# Nanobody design against the hydrogenase assembly chaperone HypC/HupF

The target is HypC/HupF from Eggerthellaceae.

Target sequence: MCLAIPARITEFKEGNIATVDILGVTRQISVDLTPQAMLDDYVLVHAGFAIEVVSQEDAQATLDLIDQIPELVDDME

Starting nanobody, numbered sequentially along the chain: QVQLQESGGGLVQPGGSLRLSCAASGDTSSIDGMGWYRQSPGKQRELVATINSKGDTYHVYSVKGRFTISRENAKNAWYLQMNSLKPEDTGVYYCHARYGPSSYSWGQGTQVTVSS

Predicted complex (target, then binder):
Amino acid sequence: MCLAIPARITEFKEGNIATVDILGVTRQISVDLTPQAMLDDYVLVHAGFAIEVVSQEDAQATLDLIDQIPELVDDME
Amino acid sequence: QVQLQESGGGLVQPGGSLRLSCAASGDTSSIDGMGWYRQSPGKQRELVATINSKGDTYHVYSVKGRFTISRENAKNAWYLQMNSLKPEDTGVYYCHARYGPSSYSWGQGTQVTVSS
């Protein structure tokens, strides 16, 4: 199972592109699918797109789970 | 639910100014982010400026220094001050409000035309 990873939006760019922090790594992703996304929001990222905006609490819970069970970010069922 | 109404659009000459206003009604206490988008002819709706719940603002590069988003403290109105308008700024401007990670509303849009 592929797990979408929480990422924090740190910057927006032209063309509905956002810079995000994913586990300490900076990436650029599209926010075409999540027009409600704002600076400092957490989003779930899949295939270069933000696919869902999540609350800080839900993002932190997901990050805490990843920290406890690192296999969840590997495609395990 | 939140209803949004834009105002302040119109026809203006290049170099002119407009101020767009968005008034929110309904459960406005839940709004935790606001923004302005625009749709130019033949293009998709694109972000222009946002302001989050902390008051942090973002403006896309093409409008930075010319447009300023602002909000009322009560989260029931926000504005886009547009100065030094260019023909490229022509489009339908939509206000946008978020009131949860999956909950957001669009206004109906207001036309801005920059033409001599």

All structures and outcomes here are a structural model's predictions, plausible but not experimentally verified.

## The target's Asp40 and Asp41

The first variant pairs Lys54Val in CDR2 with Arg98Asn in CDR3, and the modelled interface deteriorates. In the starting design, Lys54 forms a salt bridge with the target's Asp40, while Arg98 forms one with Asp41 and rests against Gln36 and Met38. The variant cannot be placed reliably. Removing positive charge opposite these acids is a plausible cause, though the two effects cannot be separated.

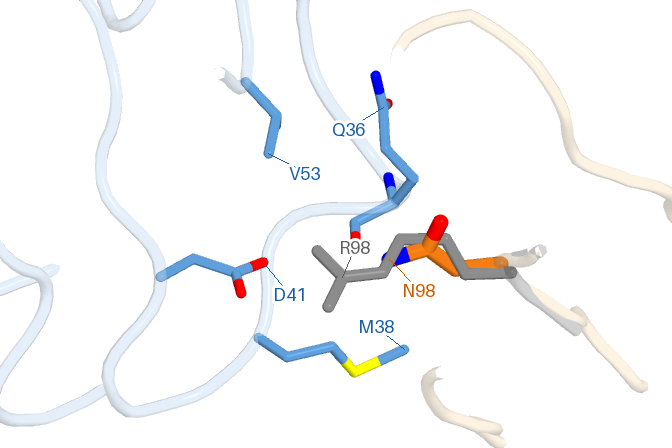
Arg98Asn laid onto the earlier pose near the target's Gln36, Met38 and Asp41, with the old side chain gray, the new one orange and target residues blue. In every panel, a dashed line is a polar contact in that particular model; a bond that most other predictions lack is treated as absent in the text.

With Asp56Arg in CDR2, the modelled interface improves. Asp56 sits close to the target's Asp40, like charge against like. Arginine turns that into a salt bridge and also lies against Leu39. The binder's Lys54 loses its own bridge to Asp40, so the benefit probably comes from relieved repulsion and added packing. This variant becomes the current lead.

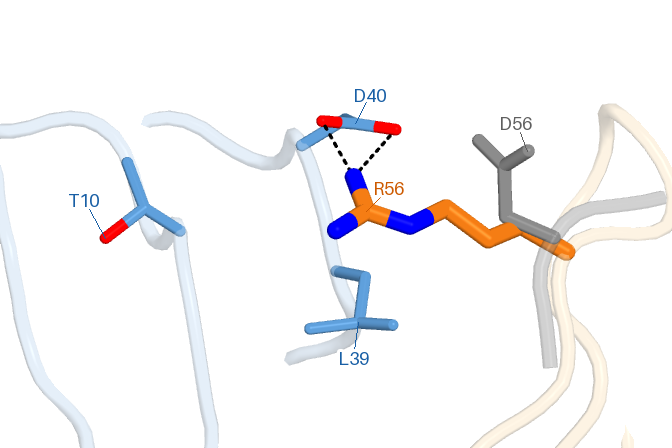
Asp56Arg with the target's Thr10, Leu39 and Asp40.

## CDR3 and its neighbouring loops

Tyr104Asn in CDR3 makes the modelled interface deteriorate. The tyrosine ring covers the target's Pro35 and Gln36, whereas asparagine only grazes Gln36, and framework hydrogen bonds to the target's Asp32 and Asn16 disappear. A small polar side chain seems a poor replacement for a ring against proline.

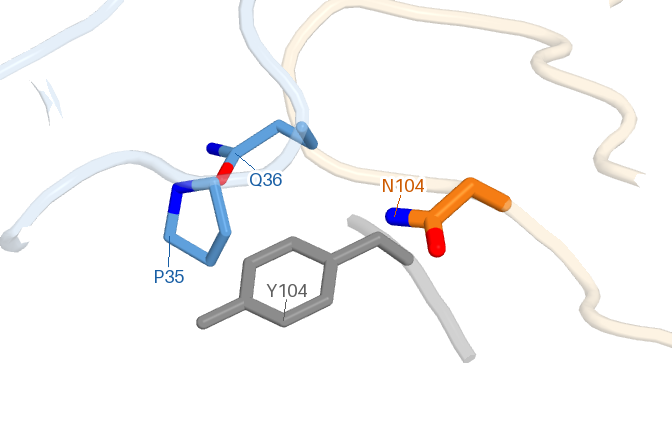
Tyr104Asn with the target's Pro35 and Gln36.

Combining Met34Leu in CDR1 with Arg98Thr causes a large deterioration. Met34 only brushes the target's Met38, but Arg98 bridges to Asp41 and hydrogen-bonds to the Gln36 backbone. No dependable pose emerges. Threonine lacks arginine's reach and charge, making it the likelier cause, although Met34Leu may contribute.

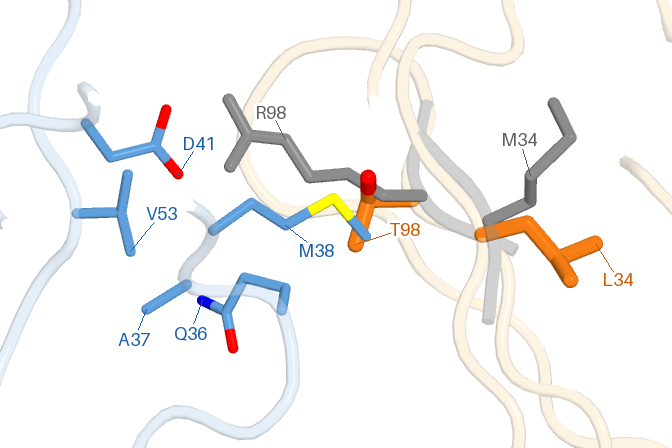
Arg98Thr and Met34Leu laid onto the earlier pose, with the target's Gln36, Met38 and Asp41.

The modelled interface deteriorates with Tyr58Pro in CDR2 and Tyr99Ile in CDR3. Tyr58 hydrogen-bonds to the backbone of the target's Phe12 and sits against Phe12 and Leu39, while Tyr99 has no lasting contact. The variant's placement is uncertain. Proline cannot donate a hydrogen bond and may distort the local backbone, but it is not tested alone.

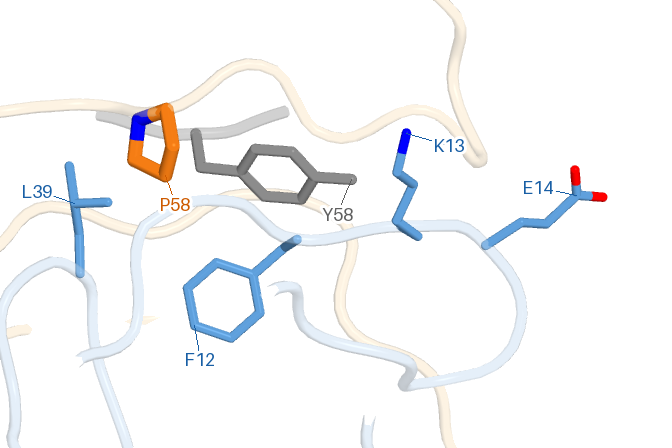
Tyr58Pro with the target's Phe12, Lys13, Glu14 and Leu39.

Tyr104Asp also brings a deterioration. Like asparagine, aspartate gives up the target's Pro35 and hardly reaches Gln36. The binder's Pro101 gains contact with the target's Val54 and Ser55, but framework contacts with Asn16 and Glu14 are lost. Since the neutral amide fares poorly too, the missing ring is a better explanation than charge.

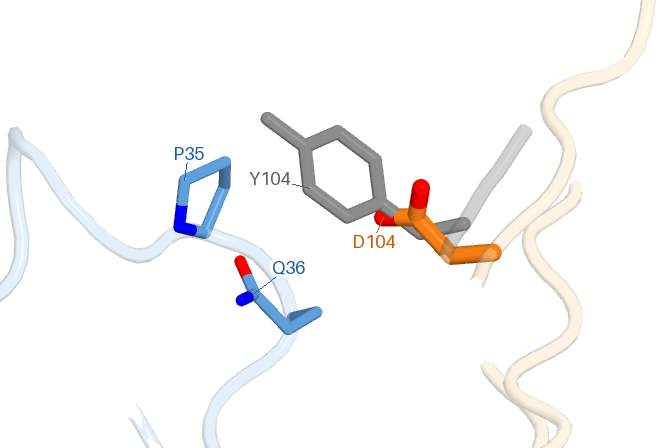
Tyr104Asp with the target's Pro35 and Gln36.

Gly33Ala in CDR1 and Ile51Thr in CDR2 together leave the modelled interface essentially unchanged. Alanine's methyl group firms up a marginal contact with the target's Met38, while threonine loses the faint one that isoleucine makes there. Gains and losses elsewhere appear to cancel, and the current lead stays.

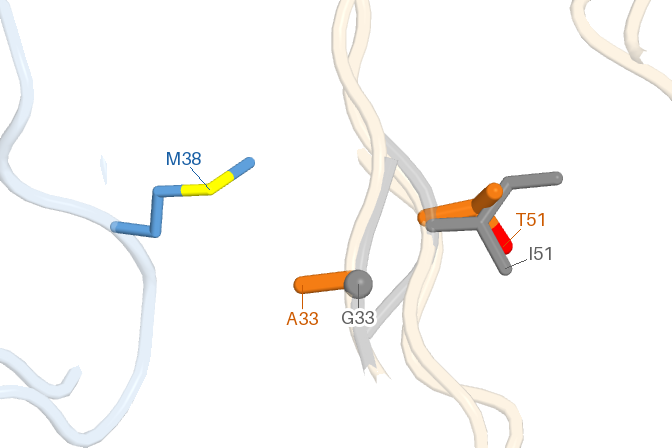
Gly33Ala and Ile51Thr beside the target's Met38, with the old binder laid onto the new pose.

With Gly33His and Arg56Asn, the modelled interface deteriorates sharply, and the model cannot settle on a pose. Asparagine gives up the charge that pairs Arg56 with the target's Asp40, and histidine may crowd Met38, which glycine only skims. Either or both could be responsible.

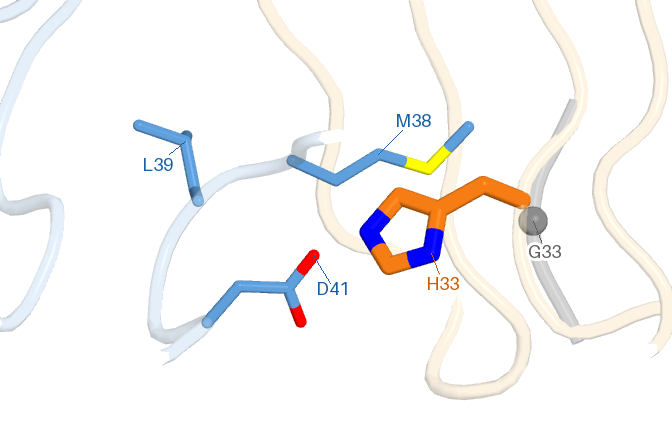
Gly33His laid onto the earlier pose, with the target's Met38, Leu39 and Asp41.

## CDR2 and the rim of the interface

Asn52Thr in CDR2 leads to a deterioration. Asn52 touches the target's Met38 and hydrogen-bonds to both Asp40 and the Leu39 backbone. The threonine variant has no trustworthy pose, which suggests that a shorter, branched polar group cannot reproduce the amide's geometry.

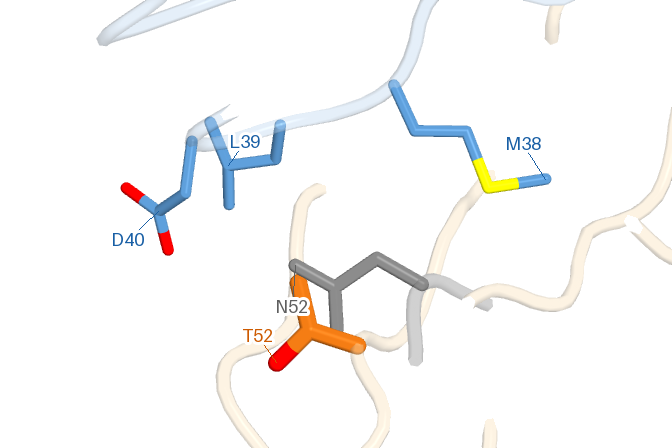
Asn52Thr with the target's Met38, Leu39 and Asp40.

Under Asn52Leu the modelled interface deteriorates severely, again without a reliable placement. Leucine resembles asparagine in shape, but its side chain cannot hydrogen-bond. Nonpolar bulk beside the target's Met38 apparently cannot replace those polar contacts.

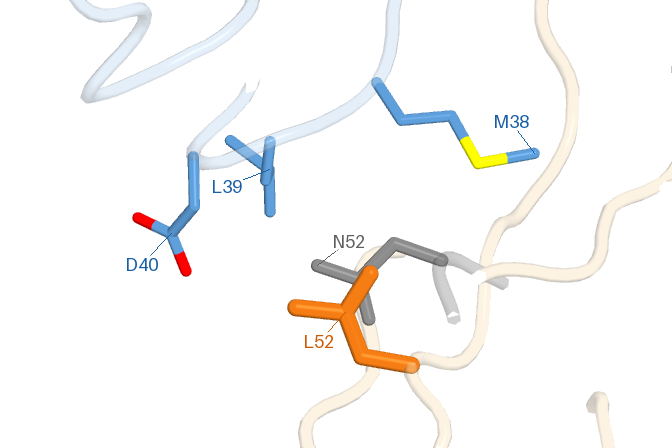
Asn52Leu with the target's Met38, Leu39 and Asp40.

Thr28Val in CDR1, together with Tyr104His, makes no appreciable difference. Neither residue at position 28 engages the target consistently. His104 keeps contact with the target's Gln36 but leaves Pro35, which the binder's His96 picks up. A smaller ring seems tolerable, though neither substitution is kept from this variant.

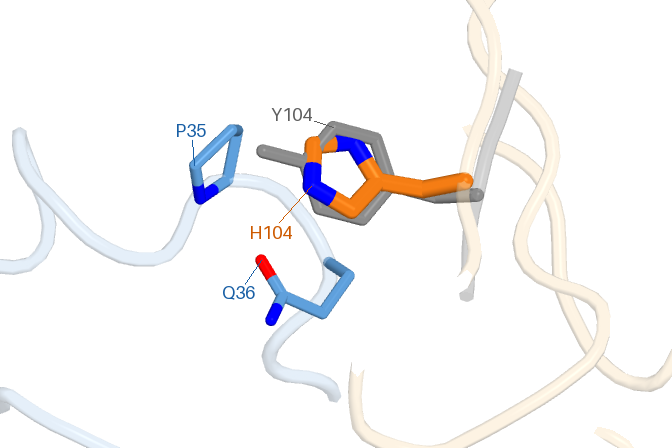
Tyr104His with the target's Pro35 and Gln36.

The modelled interface holds steady with Thr57Lys in CDR2. Both side chains make only glancing contact with the target's Leu39, and the added charge finds no partner. The current lead keeps threonine.

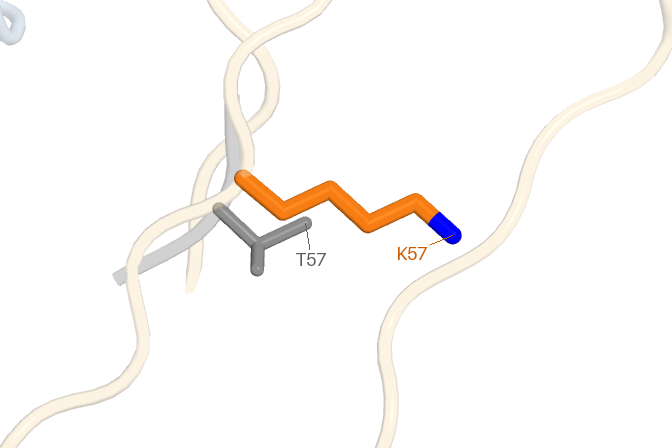
Thr57Lys, with no target residue close enough to be drawn.

Tyr58Asn improves the modelled interface greatly. Asparagine preserves tyrosine's hydrogen bond to the target's Phe12 backbone and its contacts with Phe12 and Leu39. Elsewhere, the binder's Val60 reaches the target's Lys13 and His96 bonds to the Pro35 backbone, while some other contacts lapse. The smaller residue may let the surfaces settle together, but the contacts do not explain so large a gain. The variant becomes the current lead.

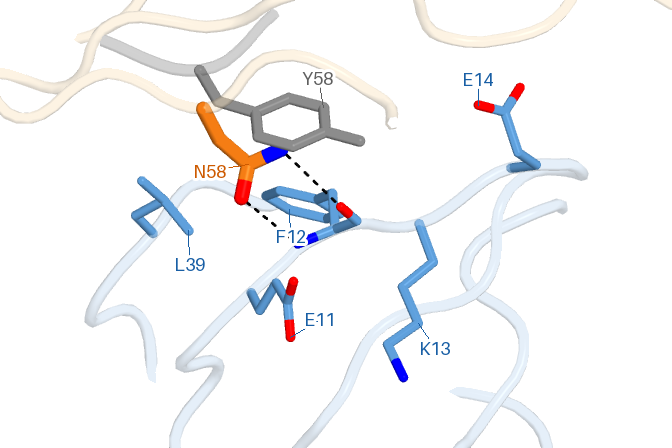
Tyr58Asn with the target's Glu11, Phe12, Lys13, Glu14 and Leu39.

## The CDR3 tip and the target's Pro35 to Asp41 loop

Pro101Leu at the CDR3 tip, paired with Tyr104His, yields an improvement. Leu101 retains the backbone hydrogen bond to the target's Gln36 and shifts its packing from Val53 to Val54 and Ser55. His104 covers Pro35 and Gln36 as tyrosine does. Leucine's longer nonpolar side chain may suit this patch, but it is not tested alone. Both substitutions enter the current lead.

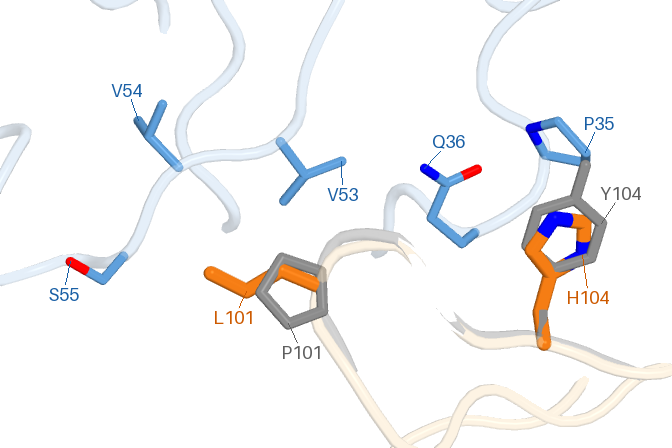
Pro101Leu and Tyr104His with the target's Pro35, Gln36, Val53, Val54 and Ser55.

A large deterioration follows Asn52Pro. The hydrogen bond to the target's Leu39 backbone goes, leaving proline only a slight touch on Met38. The binder's Asn58 also loses its bond to Phe12, and Thr50 its packing there. Together with the threonine and leucine results, this suggests that the asparagine amide helps position CDR2.

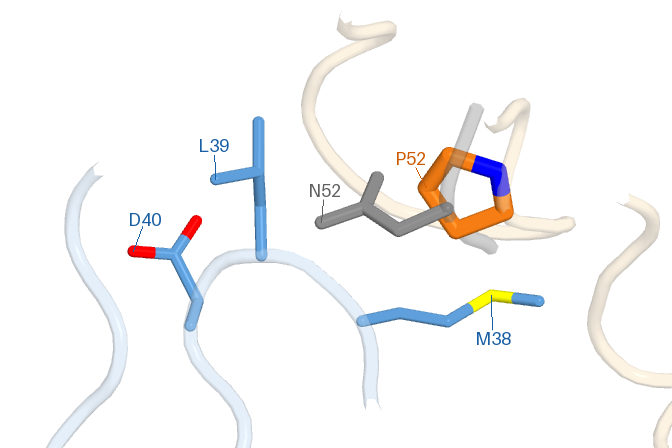
Asn52Pro with the target's Met38, Leu39 and Asp40.

When Met34Tyr is combined with His104Leu, the modelled interface deteriorates. Tyr34 stays as marginal to the target's Met38 as methionine. Leu104 keeps Gln36 but loses Pro35, as does the binder's His96. This fits a preference for a ring at position 104, although the bulkier residue at 34 could also matter.

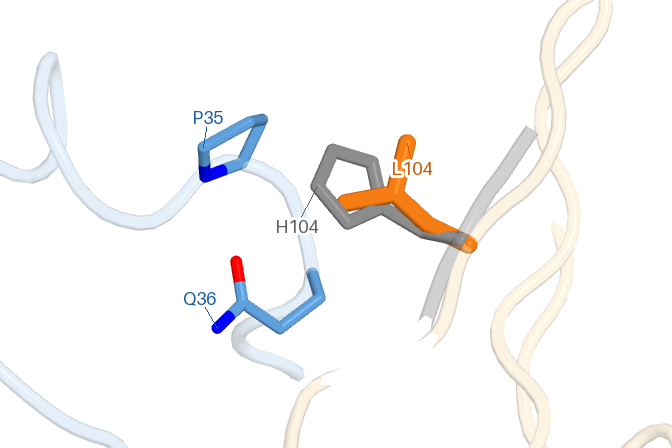
His104Leu with the target's Pro35 and Gln36.

Asn58Arg with Arg98Gln makes the modelled interface deteriorate markedly, and no credible pose is found. Arginine may be awkward where Asn58 fits against the target's Glu11, Phe12 and Leu39, while glutamine cannot maintain the salt bridge to Asp41. Their separate costs are unknown.

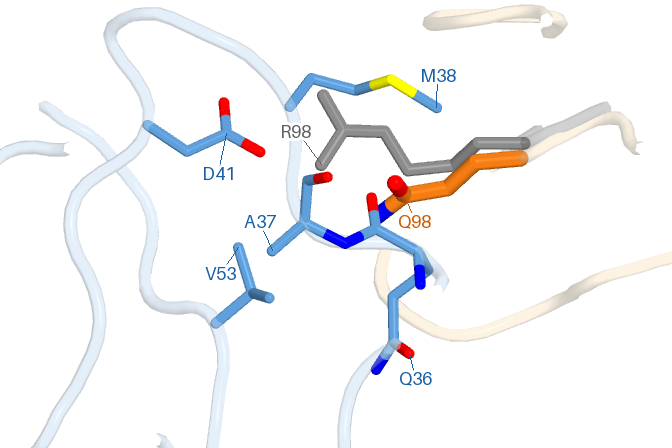
Arg98Gln laid onto the earlier pose, with the target's Gln36, Met38 and Asp41.

## The whole interface

The best design carries Asp56Arg, Tyr58Asn, Pro101Leu and Tyr104His. Its modelled interface is confidently placed and greatly improved over the start.

Final sequence: QVQLQESGGGLVQPGGSLRLSCAASGDTSSIDGMGWYRQSPGKQRELVATINSKGRTNHVYSVKGRFTISRENAKNAWYLQMNSLKPEDTGVYYCHARYGLSSHSWGQGTQVTVSS

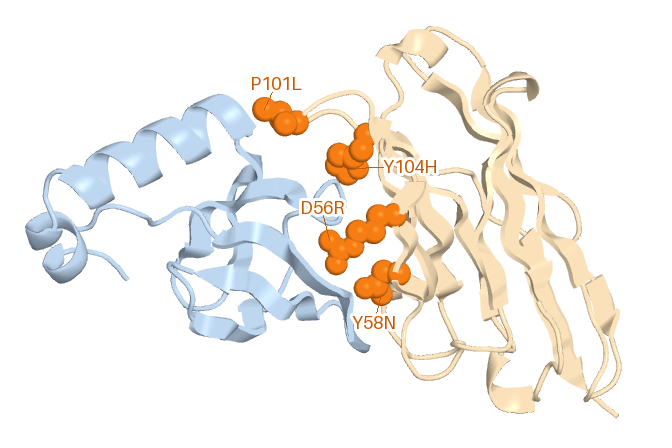
The final complex, with the target pale blue, the binder pale orange and side chains that differ from the start as orange spheres.

The predictions favor positive charge opposite the target's acidic pair: binder Arg56 at Asp40 and Arg98 at Asp41. Every variant lacking Arg98 deteriorates, though each carries a second substitution. In CDR2, they favor compact amides, with Asn52 bonding to the target's Leu39 backbone and Asn58 to the Phe12 backbone. In CDR3, they favor a histidine or tyrosine ring at 104 over the target's Pro35 and Gln36 and, more tentatively, leucine at 101 against Val54 and Ser55.

The framework also carries part of the modelled interface, although no variant tests it. The binder's Tyr37 and Trp106 meet the target's Pro35, Arg45 and Leu47 bond through their backbones to Asn16, and residues 60 to 62 run along Glu14.

The predictions argue against an acid at binder position 56, against threonine, leucine or proline at 52, and against short polar side chains at 104. Proline or arginine at 58 and histidine at 33 are suspect on evidence from paired substitutions only, while the changes tried at 28, 51 and 57 show no benefit.